# Editing a nanobody against a BolA family protein

The target, a BolA family protein: MDTTSIEQMIQTGLPDAKVAVTGDDGVHFEALVVSPSFTGKSTLQRHRLVYATLGKLMGNEIHALGLRTETPEESN

The starting nanobody (VHH): QLQLVESGGGLVQAGGSMRLSCAASRNISYYLIGWHRQAPGKQRELVAKIILRLTFYADSVKGRFTISRDNTKNTVYLQMNSLKVEDTAVYYCAAQRPSSYYNYWGQGTQVTVSS

In silico complex, binder last:
């Protein structure tokens, strides 16, 4: 699984998001996801929304994905 | 360990331009890099940040400031145009991994905008 594929899946599932995915060690992935859809949601709720975009890949092809989830206002 | 060194600050007249540089001691292509500023008596505030192809700007600087990077030089830039007296501050470069809230900070560079 590569970073571009993860990014595209998150972007498809959250069309209003700005998404950056890194994986410089080839073992761990990290993502910044900025979306107005995160407004009013807890960190846990936001992470569940992002994981839902990846479906079955979470826990299979993707076993380690660190998340940073922000609203546009929090990104300032 | 990651070291950041800011440069390019100084005195400039209102309406002028200035470019700040943030040189990193190693590869920062996977880091979230930000410019922050702190005016006297104010809290430090984010000005702009960049990761990969994404950029973000504070509303107060949109259309006037541009963040960019040169990965071959491990350097991030802040181009500041149409400067205002209110932009007077110490400008700091910060770096963090995308999913981490720990920042590596530079020592800062003073920008002074005179009328």
């Amino acid at each position: 699984m590569d970073t571009t594929s993860i990014e595209q899946m998150i972007q498809t599932g959250l069309p209003d998001a700005k998404v950056a995915v890194t994986g410089d060690d080839g073992v761990h992935f990290e993502a910044l996801v900025v979306s107005p859809s995160f407004t009013g949601k807890s960190t846990l709720q936001r992470h569940r929304l992002v994981y839902a975009t990846l479906g079955k890949l979470m826990g299979n092809e993707i076993h380690a994905l660190g998340l940073r989830t922000e609203t546009p206002e929090e990104s300032n | 360990q990651l070291q950041l060194v800011e440069s390019g600050g100084g005195l400039v007249q209102a309406g002028g331009s200035m470019r700040l540089s943030c040189a990193a001691s190693r590869n920062i292509s996977y880091y979230l890099i930000g410019w922050h500023r702190q005016a006297p008596g104010k809290q430090r505030e984010l000005v702009a940040k960049i990761i990969l192809r994404l950029t973000f700007y504070a509303d107060s600087v949109k259309g006037r400031f541009t963040i960019s990077r040169d990965n071959t030089k491990n350097t991030v830039y802040l181009q500041m145009n149409s400067l205002k007296v209110e932009d007077t501050a110490v400008y700091y470069c910060a770096a963090q991994r995308p999913s981490s809230y720990y920042n590596y900070w530079g020592q800062g560079t003073q920008v002074t905008v005179s009328s």

The site centred on the target's strands, spanning K18 to T22, E30 to V34 and G66 to E70, with D24, S75 and N76 nearby. The binder's CDR2 covered a nonpolar patch formed by target A20, L32 and V34, and also reached target E70. CDR3 engaged the charged target residues E30 and R68, while CDR1 lay against target T22 and D24.

All structures and outcomes here were predicted by a model, not observed in experiments. Numbering is sequential along each chain rather than by an antibody scheme, and residues belong to the binder unless marked as the target's. Each mutant was built on and compared with the current lead, initially the starting nanobody.

## Q96R + S99Y

Q96R + S99Y was expected to reduce affinity sharply. Q96 had hydrogen-bonded to target R68; arginine gained a salt bridge to target E70 but put a positive charge beside target R68. Tyrosine at 99 still touched target E30, without serine's hydrogen bonds. Both repulsion and lost bonding may have contributed.

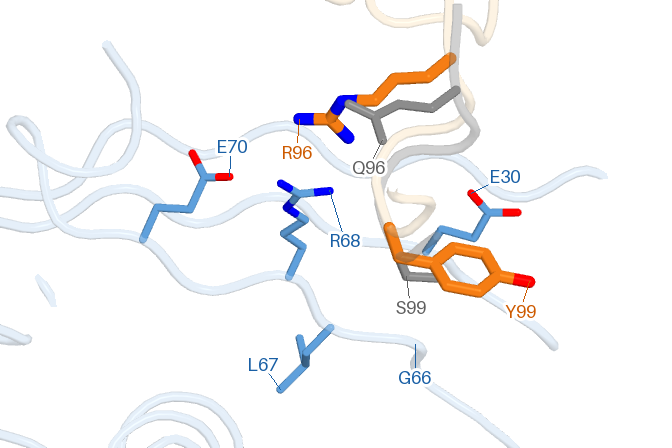
Q96R and S99Y near target E30, R68 and E70, with old side chains in gray, new ones in orange and target residues in blue. Here and below, any dashes link polar atoms that lie close in one sampled model; the description keeps to bonds found in a majority of the models.

## R53Y + F56N

A large reduction in affinity was predicted for R53Y + F56N. R53 had no stable partner, whereas F56 had rested against target K18, L32, V34 and S75. The mutant could not be placed reliably, perhaps because a small polar amide was a poor cover for that largely nonpolar surface.

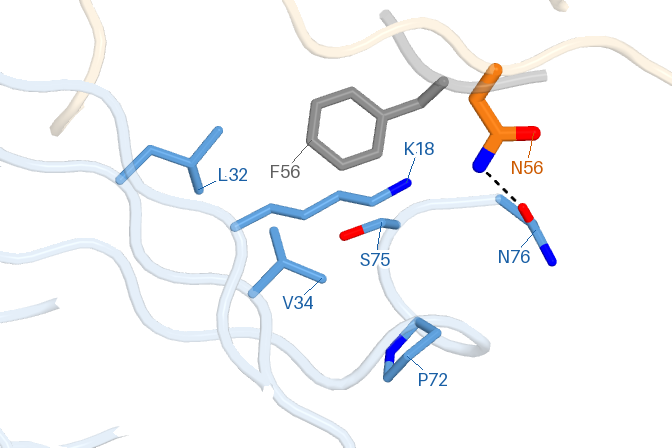
F56N beside target K18, L32, V34 and S75.

## S29R + Y30N + L52P + F56L

Together, S29R + Y30N + L52P + F56L were expected to reduce affinity. R29 formed a salt bridge and N30 a hydrogen bond with target D24. However, P52 and L56 only grazed the target where their predecessors had packed, and K49 lost its salt bridge to target E70. The losses in CDR2 apparently outweighed the gains in CDR1.

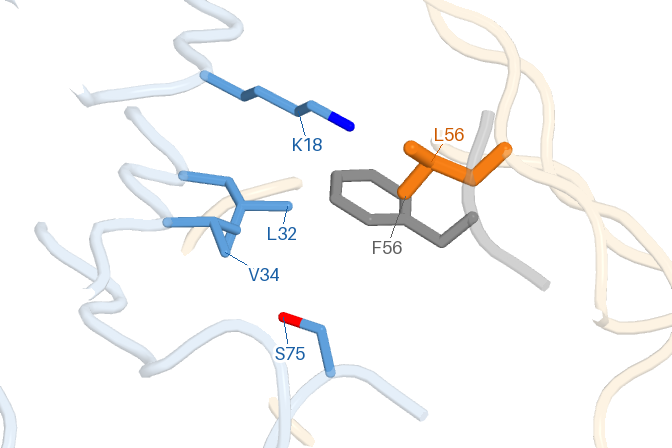
F56L with target K18, L32, V34 and S75.

## L32Q + A58N + R97F + S99F

Predicted affinity fell steeply with L32Q + A58N + R97F + S99F. Binder L32 and A58 had been marginal to the interface, but R97 had formed salt bridges with target D24 and E30, and S99 had hydrogen-bonded to the latter. Phenylalanine side chains can supply neither interaction, which may explain why no dependable binding mode emerged.

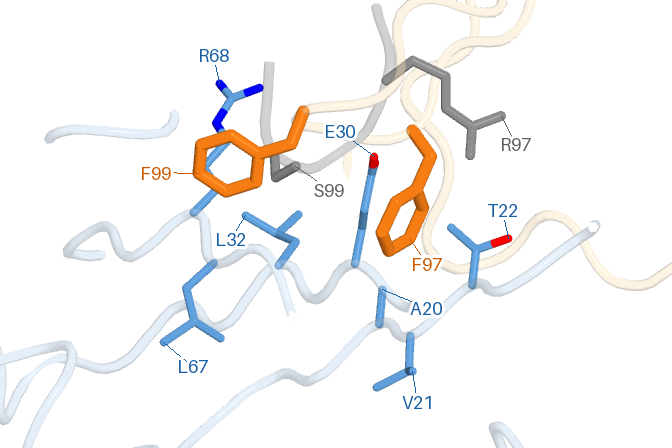
R97F and S99F near target T22, E30, L32 and R68.

## L32I + L52T

L32I + L52T was expected to enhance affinity, and this mutant became the current lead. I32 remained at the fringe of the interface. T52 exchanged leucine's packing against target A20 for light contact with target E7, A20, V21 and T22.

Elsewhere, I51 reached target T22, Y30 reached target G23 and K49 hydrogen-bonded to target S75, although F56 and S99 lost some packing. The smaller threonine may have let its neighbours settle closer, but its effect was not separated from that of I32.

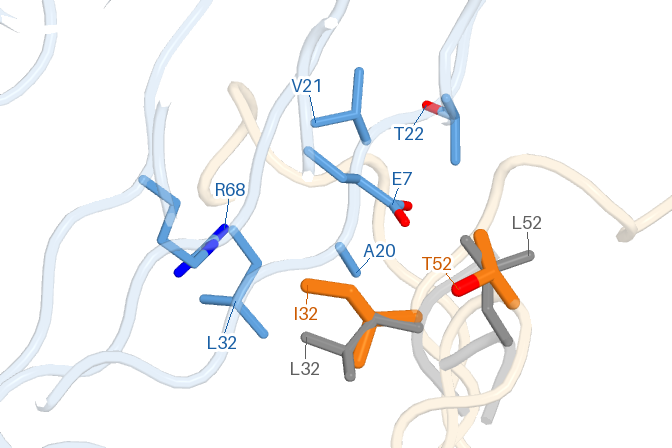
L32I and L52T among target E7, A20, V21, T22, L32 and R68.

## P98Y + S100Q

The mutant P98Y + S100Q had greatly reduced predicted affinity. P98 had sat against target E30, and both replaced residues had made backbone hydrogen bonds to target R68. The new complex was too uncertain to interpret; possibly proline's ring had held CDR3 in the shape those bonds required.

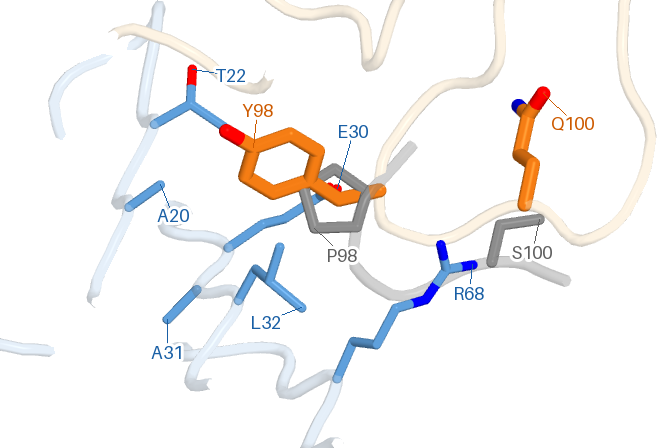
P98Y and S100Q beside target E30, A31, L32 and R68.

## I51Y + P98D

I51Y + P98D was expected to reduce affinity severely. I51 had fitted against target A20 and T22, where tyrosine may have been too bulky, and aspartate at 98 would have brought negative charge toward target E30. Without a trustworthy model of the complex, both explanations remained inferences.

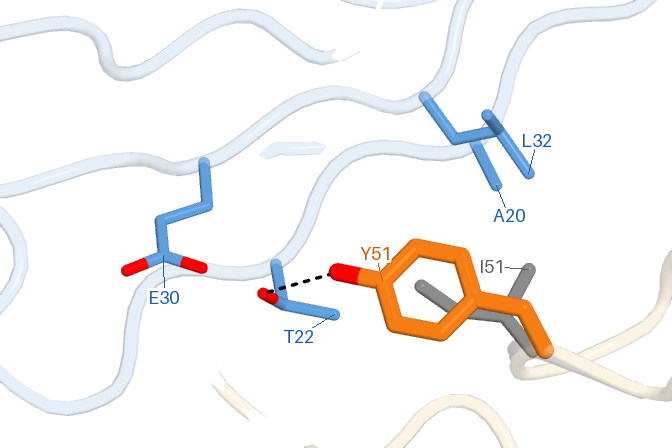
I51Y near target A20, T22, E30 and L32.

## S29D + R97W

With S29D + R97W, expected affinity dropped far below that of the current lead. S29 had only brushed target T22, while R97 had paired with target E30. No clear pose was found. Tryptophan could not have kept that salt bridge, and aspartate may have been unwelcome near target D24.

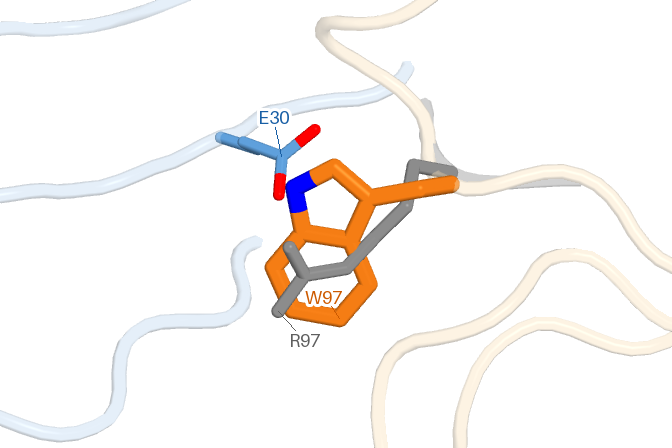
R97W beside target E30, with the mutant laid onto the current lead's pose.

## I32Q + K49H + R97N + S99N

The edits I32Q + K49H + R97N + S99N were predicted to reduce affinity greatly. I32 had made little contact, but K49 had paired with target E70, and R97 and S99 had held target E30. The mutant's placement was unresolved. Although polar, the replacements probably lacked the reach and charge of lysine and arginine.

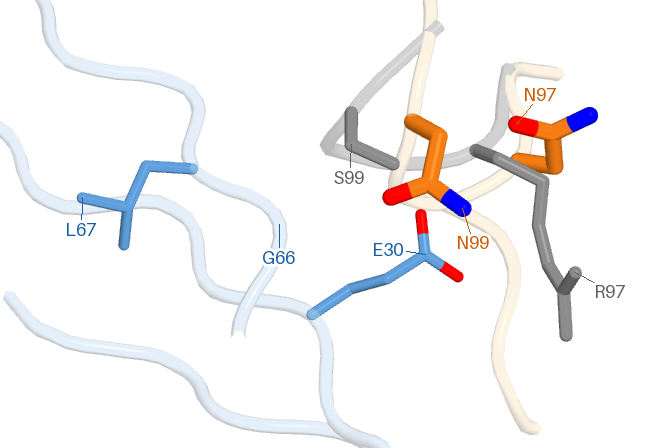
R97N and S99N near target E30, G66 and L67, overlaid on the current lead's pose.

## Y30N + F56L

Enhanced affinity was predicted for Y30N + F56L, and both edits were carried forward. N30 stayed against target T22 and replaced tyrosine's packing on target D24 with a hydrogen bond, a natural pairing of amide and carboxylate. L56 kept target K18 but gave up close packing with target L32 and V34, and R97 lost a backbone hydrogen bond to target R68.

The contacts therefore explained the gain only partly. Both edits had appeared in the earlier unfavourable mutant containing L52P, a reminder that a combination's outcome need not apply to each member.

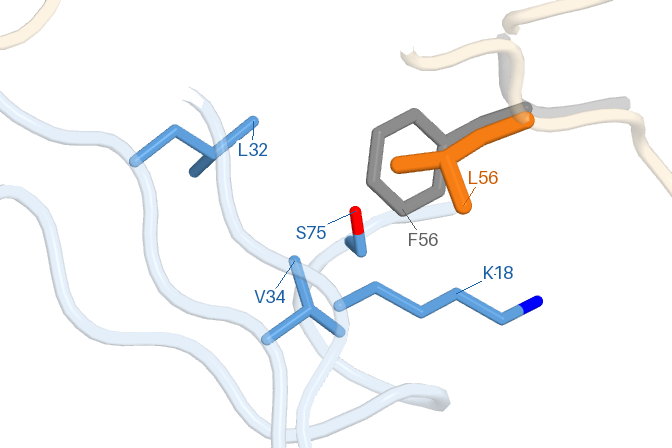
F56L alongside target K18, L32, V34 and S75.

## S29R + I51L + Q96E + Y101P

S29R + I51L + Q96E + Y101P was expected to enhance affinity and became the current lead. Glancing contacts gave way to salt bridges, from R29 to target D24 and from E96 to target R68. L51 retained target A20 and T22 and, along with L54, reached target L32. P101 made no lasting contact where tyrosine had skimmed target R68, and R97 regained its backbone bond to that residue.

Complementary charges and broader nonpolar packing plausibly drove the gain, though no single edit could be credited.

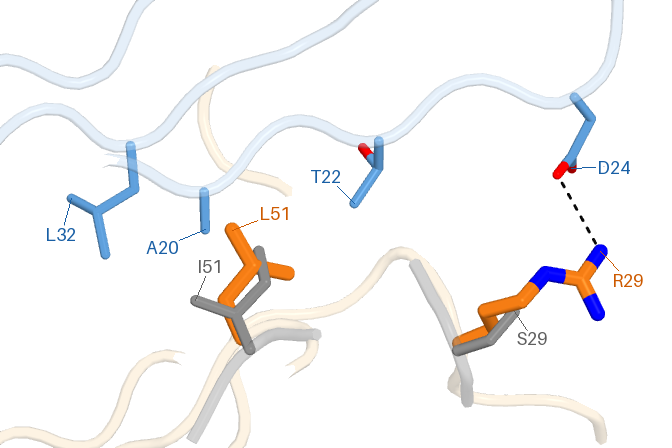
S29R and I51L with target A20, T22, D24 and L32.

## T52P + E96I

T52P + E96I brought a steep reduction in expected affinity. Isoleucine removed the charge that had paired with target R68, while proline may have distorted CDR2 where T52 had lightly met the target's strand. No reliable structure was available to distinguish these effects.

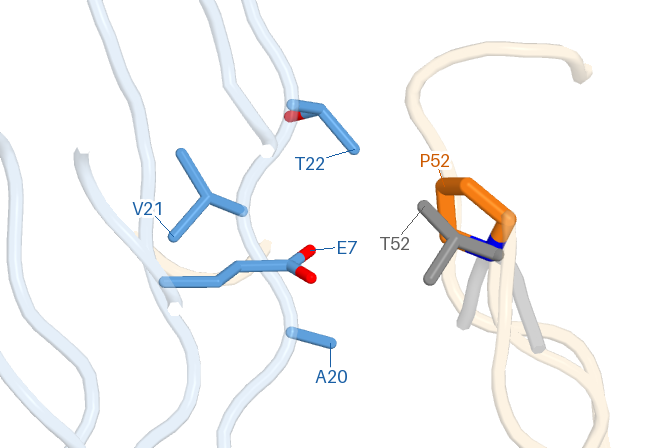
T52P near target E7, A20, V21 and T22.

## P98Q + S99K

Affinity was predicted to be much reduced by P98Q + S99K. Q98 hydrogen-bonded to the backbone of target A31 but lost proline's backbone bond to target R68. K99 touched target E30 without serine's hydrogen bonds, and the salt bridges of R29 and R97 disappeared. Near this glutamate, loop fit seemed to matter more than extra positive charge.

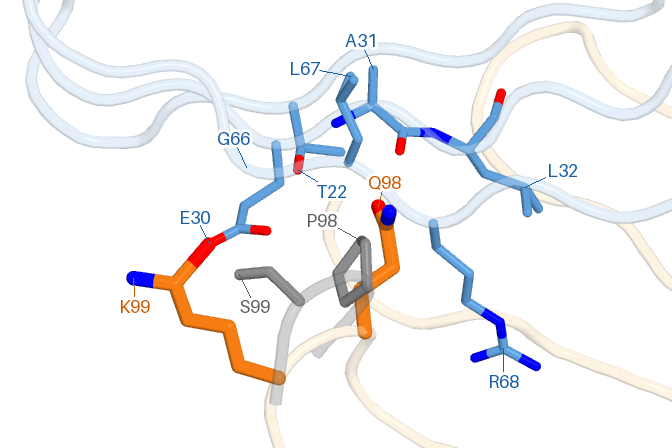
P98Q and S99K beside target E30, A31, G66 and R68.

## K49S + L56H + E96W + P98H

K49S + L56H + E96W + P98H was expected to reduce affinity drastically. It removed the charged partners of target E70 and R68, the proline against target E30 and a lightly touching leucine. The model found no convincing arrangement, and any of these losses could have contributed.

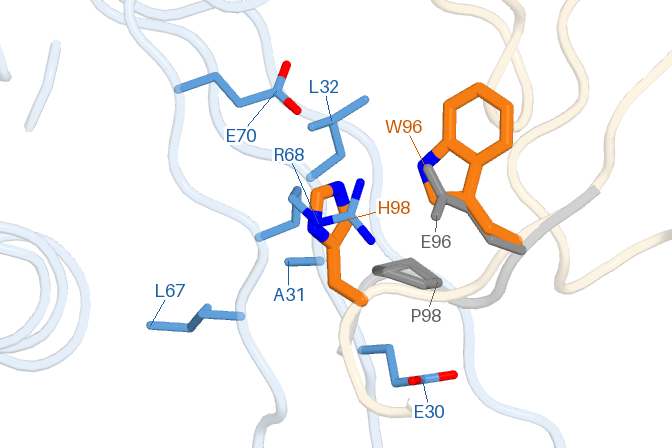
E96W and P98H near target E30, R68 and E70, superimposed on the current lead's pose.

## L54R + L56G

For L54R + L56G, the prediction was strongly reduced affinity. L54 had covered target K18, V19, A20 and L32, with L56 loosely alongside. The new contacts could not be established, but arginine probably suited neither the nonpolar patch nor the target's lysine, and glycine offered no side chain to pack.

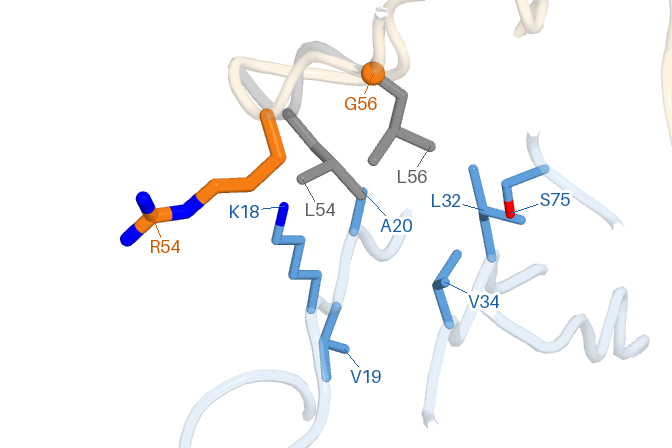
L54R and L56G by target K18, A20, L32 and V34, placed in the current lead's pose.

## L51W + L54K + Y57N + R97N

A large loss of predicted affinity followed L51W + L54K + Y57N + R97N. Y57 had scarcely met target N76, but the leucines had covered target A20 and L32, and R97 had paired with target E30. The binding geometry became uncertain. Bulk and charge on the nonpolar patch, plus the missing salt bridge, were plausible causes.

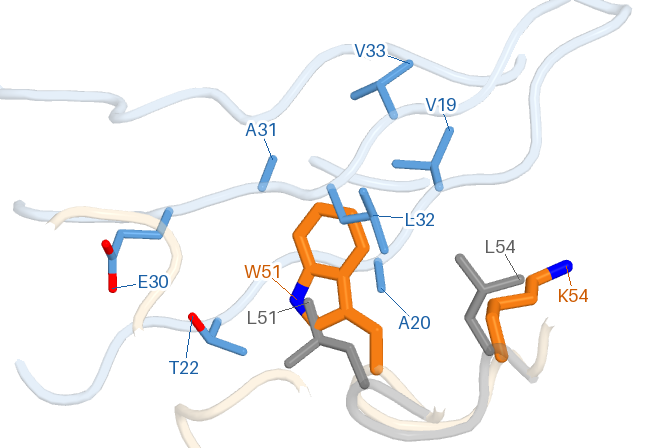
L51W and L54K near target V19, A20, T22 and L32, laid onto the current lead's pose.

## T52L + N103D

T52L + N103D was expected to reduce affinity. The restored leucine pressed on target T22 in place of threonine's light, distributed contacts, and K49 now lay near the like-charged target R68. Position 103 had no stable contact before or after. This supported a preference for threonine at 52, though an indirect effect of D103 remained possible.

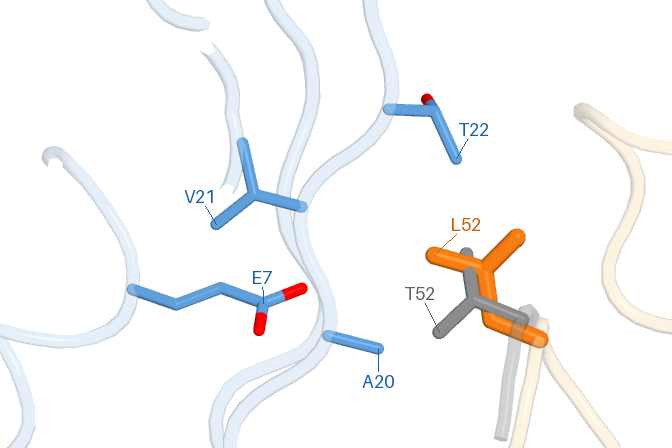
T52L with target E7, A20, V21 and T22.

## L51R + P98R

Modelled affinity was heavily reduced by L51R + P98R. L51 had nestled against target A20, T22 and L32, and P98 against target E30. The mutant had no well-defined placement, suggesting that long, charged side chains fitted poorly at one or both positions.

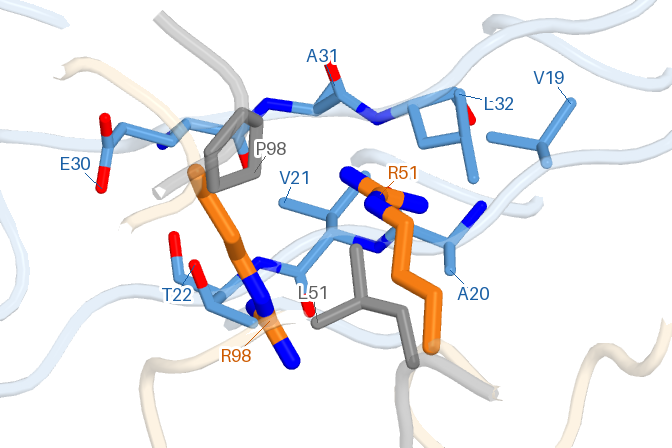
L51R and P98R near target A20, T22, E30 and L32, overlaid on the current lead's pose.

## I33T + T52P

I33T + T52P was expected to reduce affinity by a wide margin. Neither residue at 33 engaged the target, and P52 kept only a faint contact with target E7. Despite some new packing elsewhere, K49 lost target E70 and S75, and L54 lost target L32. K49 had suffered the same losses in the L52P mutant, suggesting that proline disturbed CDR2, although I33T may also have mattered.

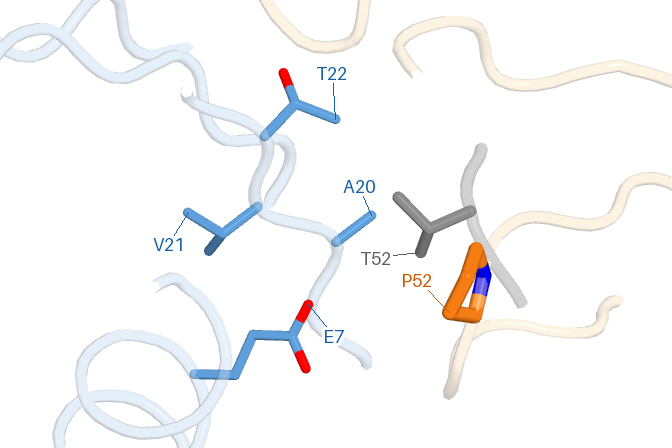
T52P beside target E7, A20, V21 and T22.

## The resulting design

The best design carried S29R + Y30N + L32I + I51L + L52T + F56L + Q96E + Y101P. Together these edits were expected to enhance affinity greatly over the start, and the interface was modelled with confidence.

Its sequence: QLQLVESGGGLVQAGGSMRLSCAASRNIRNYIIGWHRQAPGKQRELVAKILTRLTLYADSVKGRFTISRDNTKNTVYLQMNSLKVEDTAVYYCAAERPSSPYNYWGQGTQVTVSS

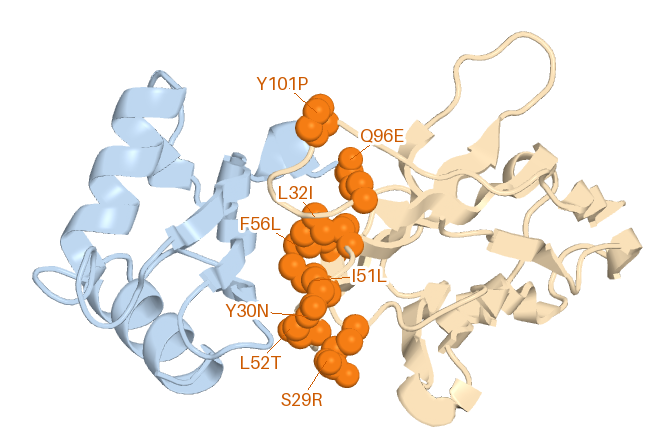
The whole final complex, with the target in pale blue, the binder in pale orange and side chains that differ from the start as orange spheres.

## What this target wanted from a binder

The predictions favoured a complementary partner for each main charge: R29 for target D24, K49 for target E70, E96 for target R68 and R97 for target E30. Small hydrogen-bonding residues supported these pairs, N30 at target D24 and S99 at target E30, while P98 packed beside that glutamate and probably shaped CDR3. Over the nonpolar patch around target A20 and L32, they favoured leucines at 51 and 54, accompanied by a small threonine at 52 and a nonpolar residue at 56.

They disfavoured mutants with charge at 51 or 54, aromatic bulk at 51, proline at 52, a positive or hydrophobic residue at 96, larger side chains at 99, or replacements for K49, R97 or P98. Because every mutant combined edits, these preferences were inferred from patterns rather than established one position at a time.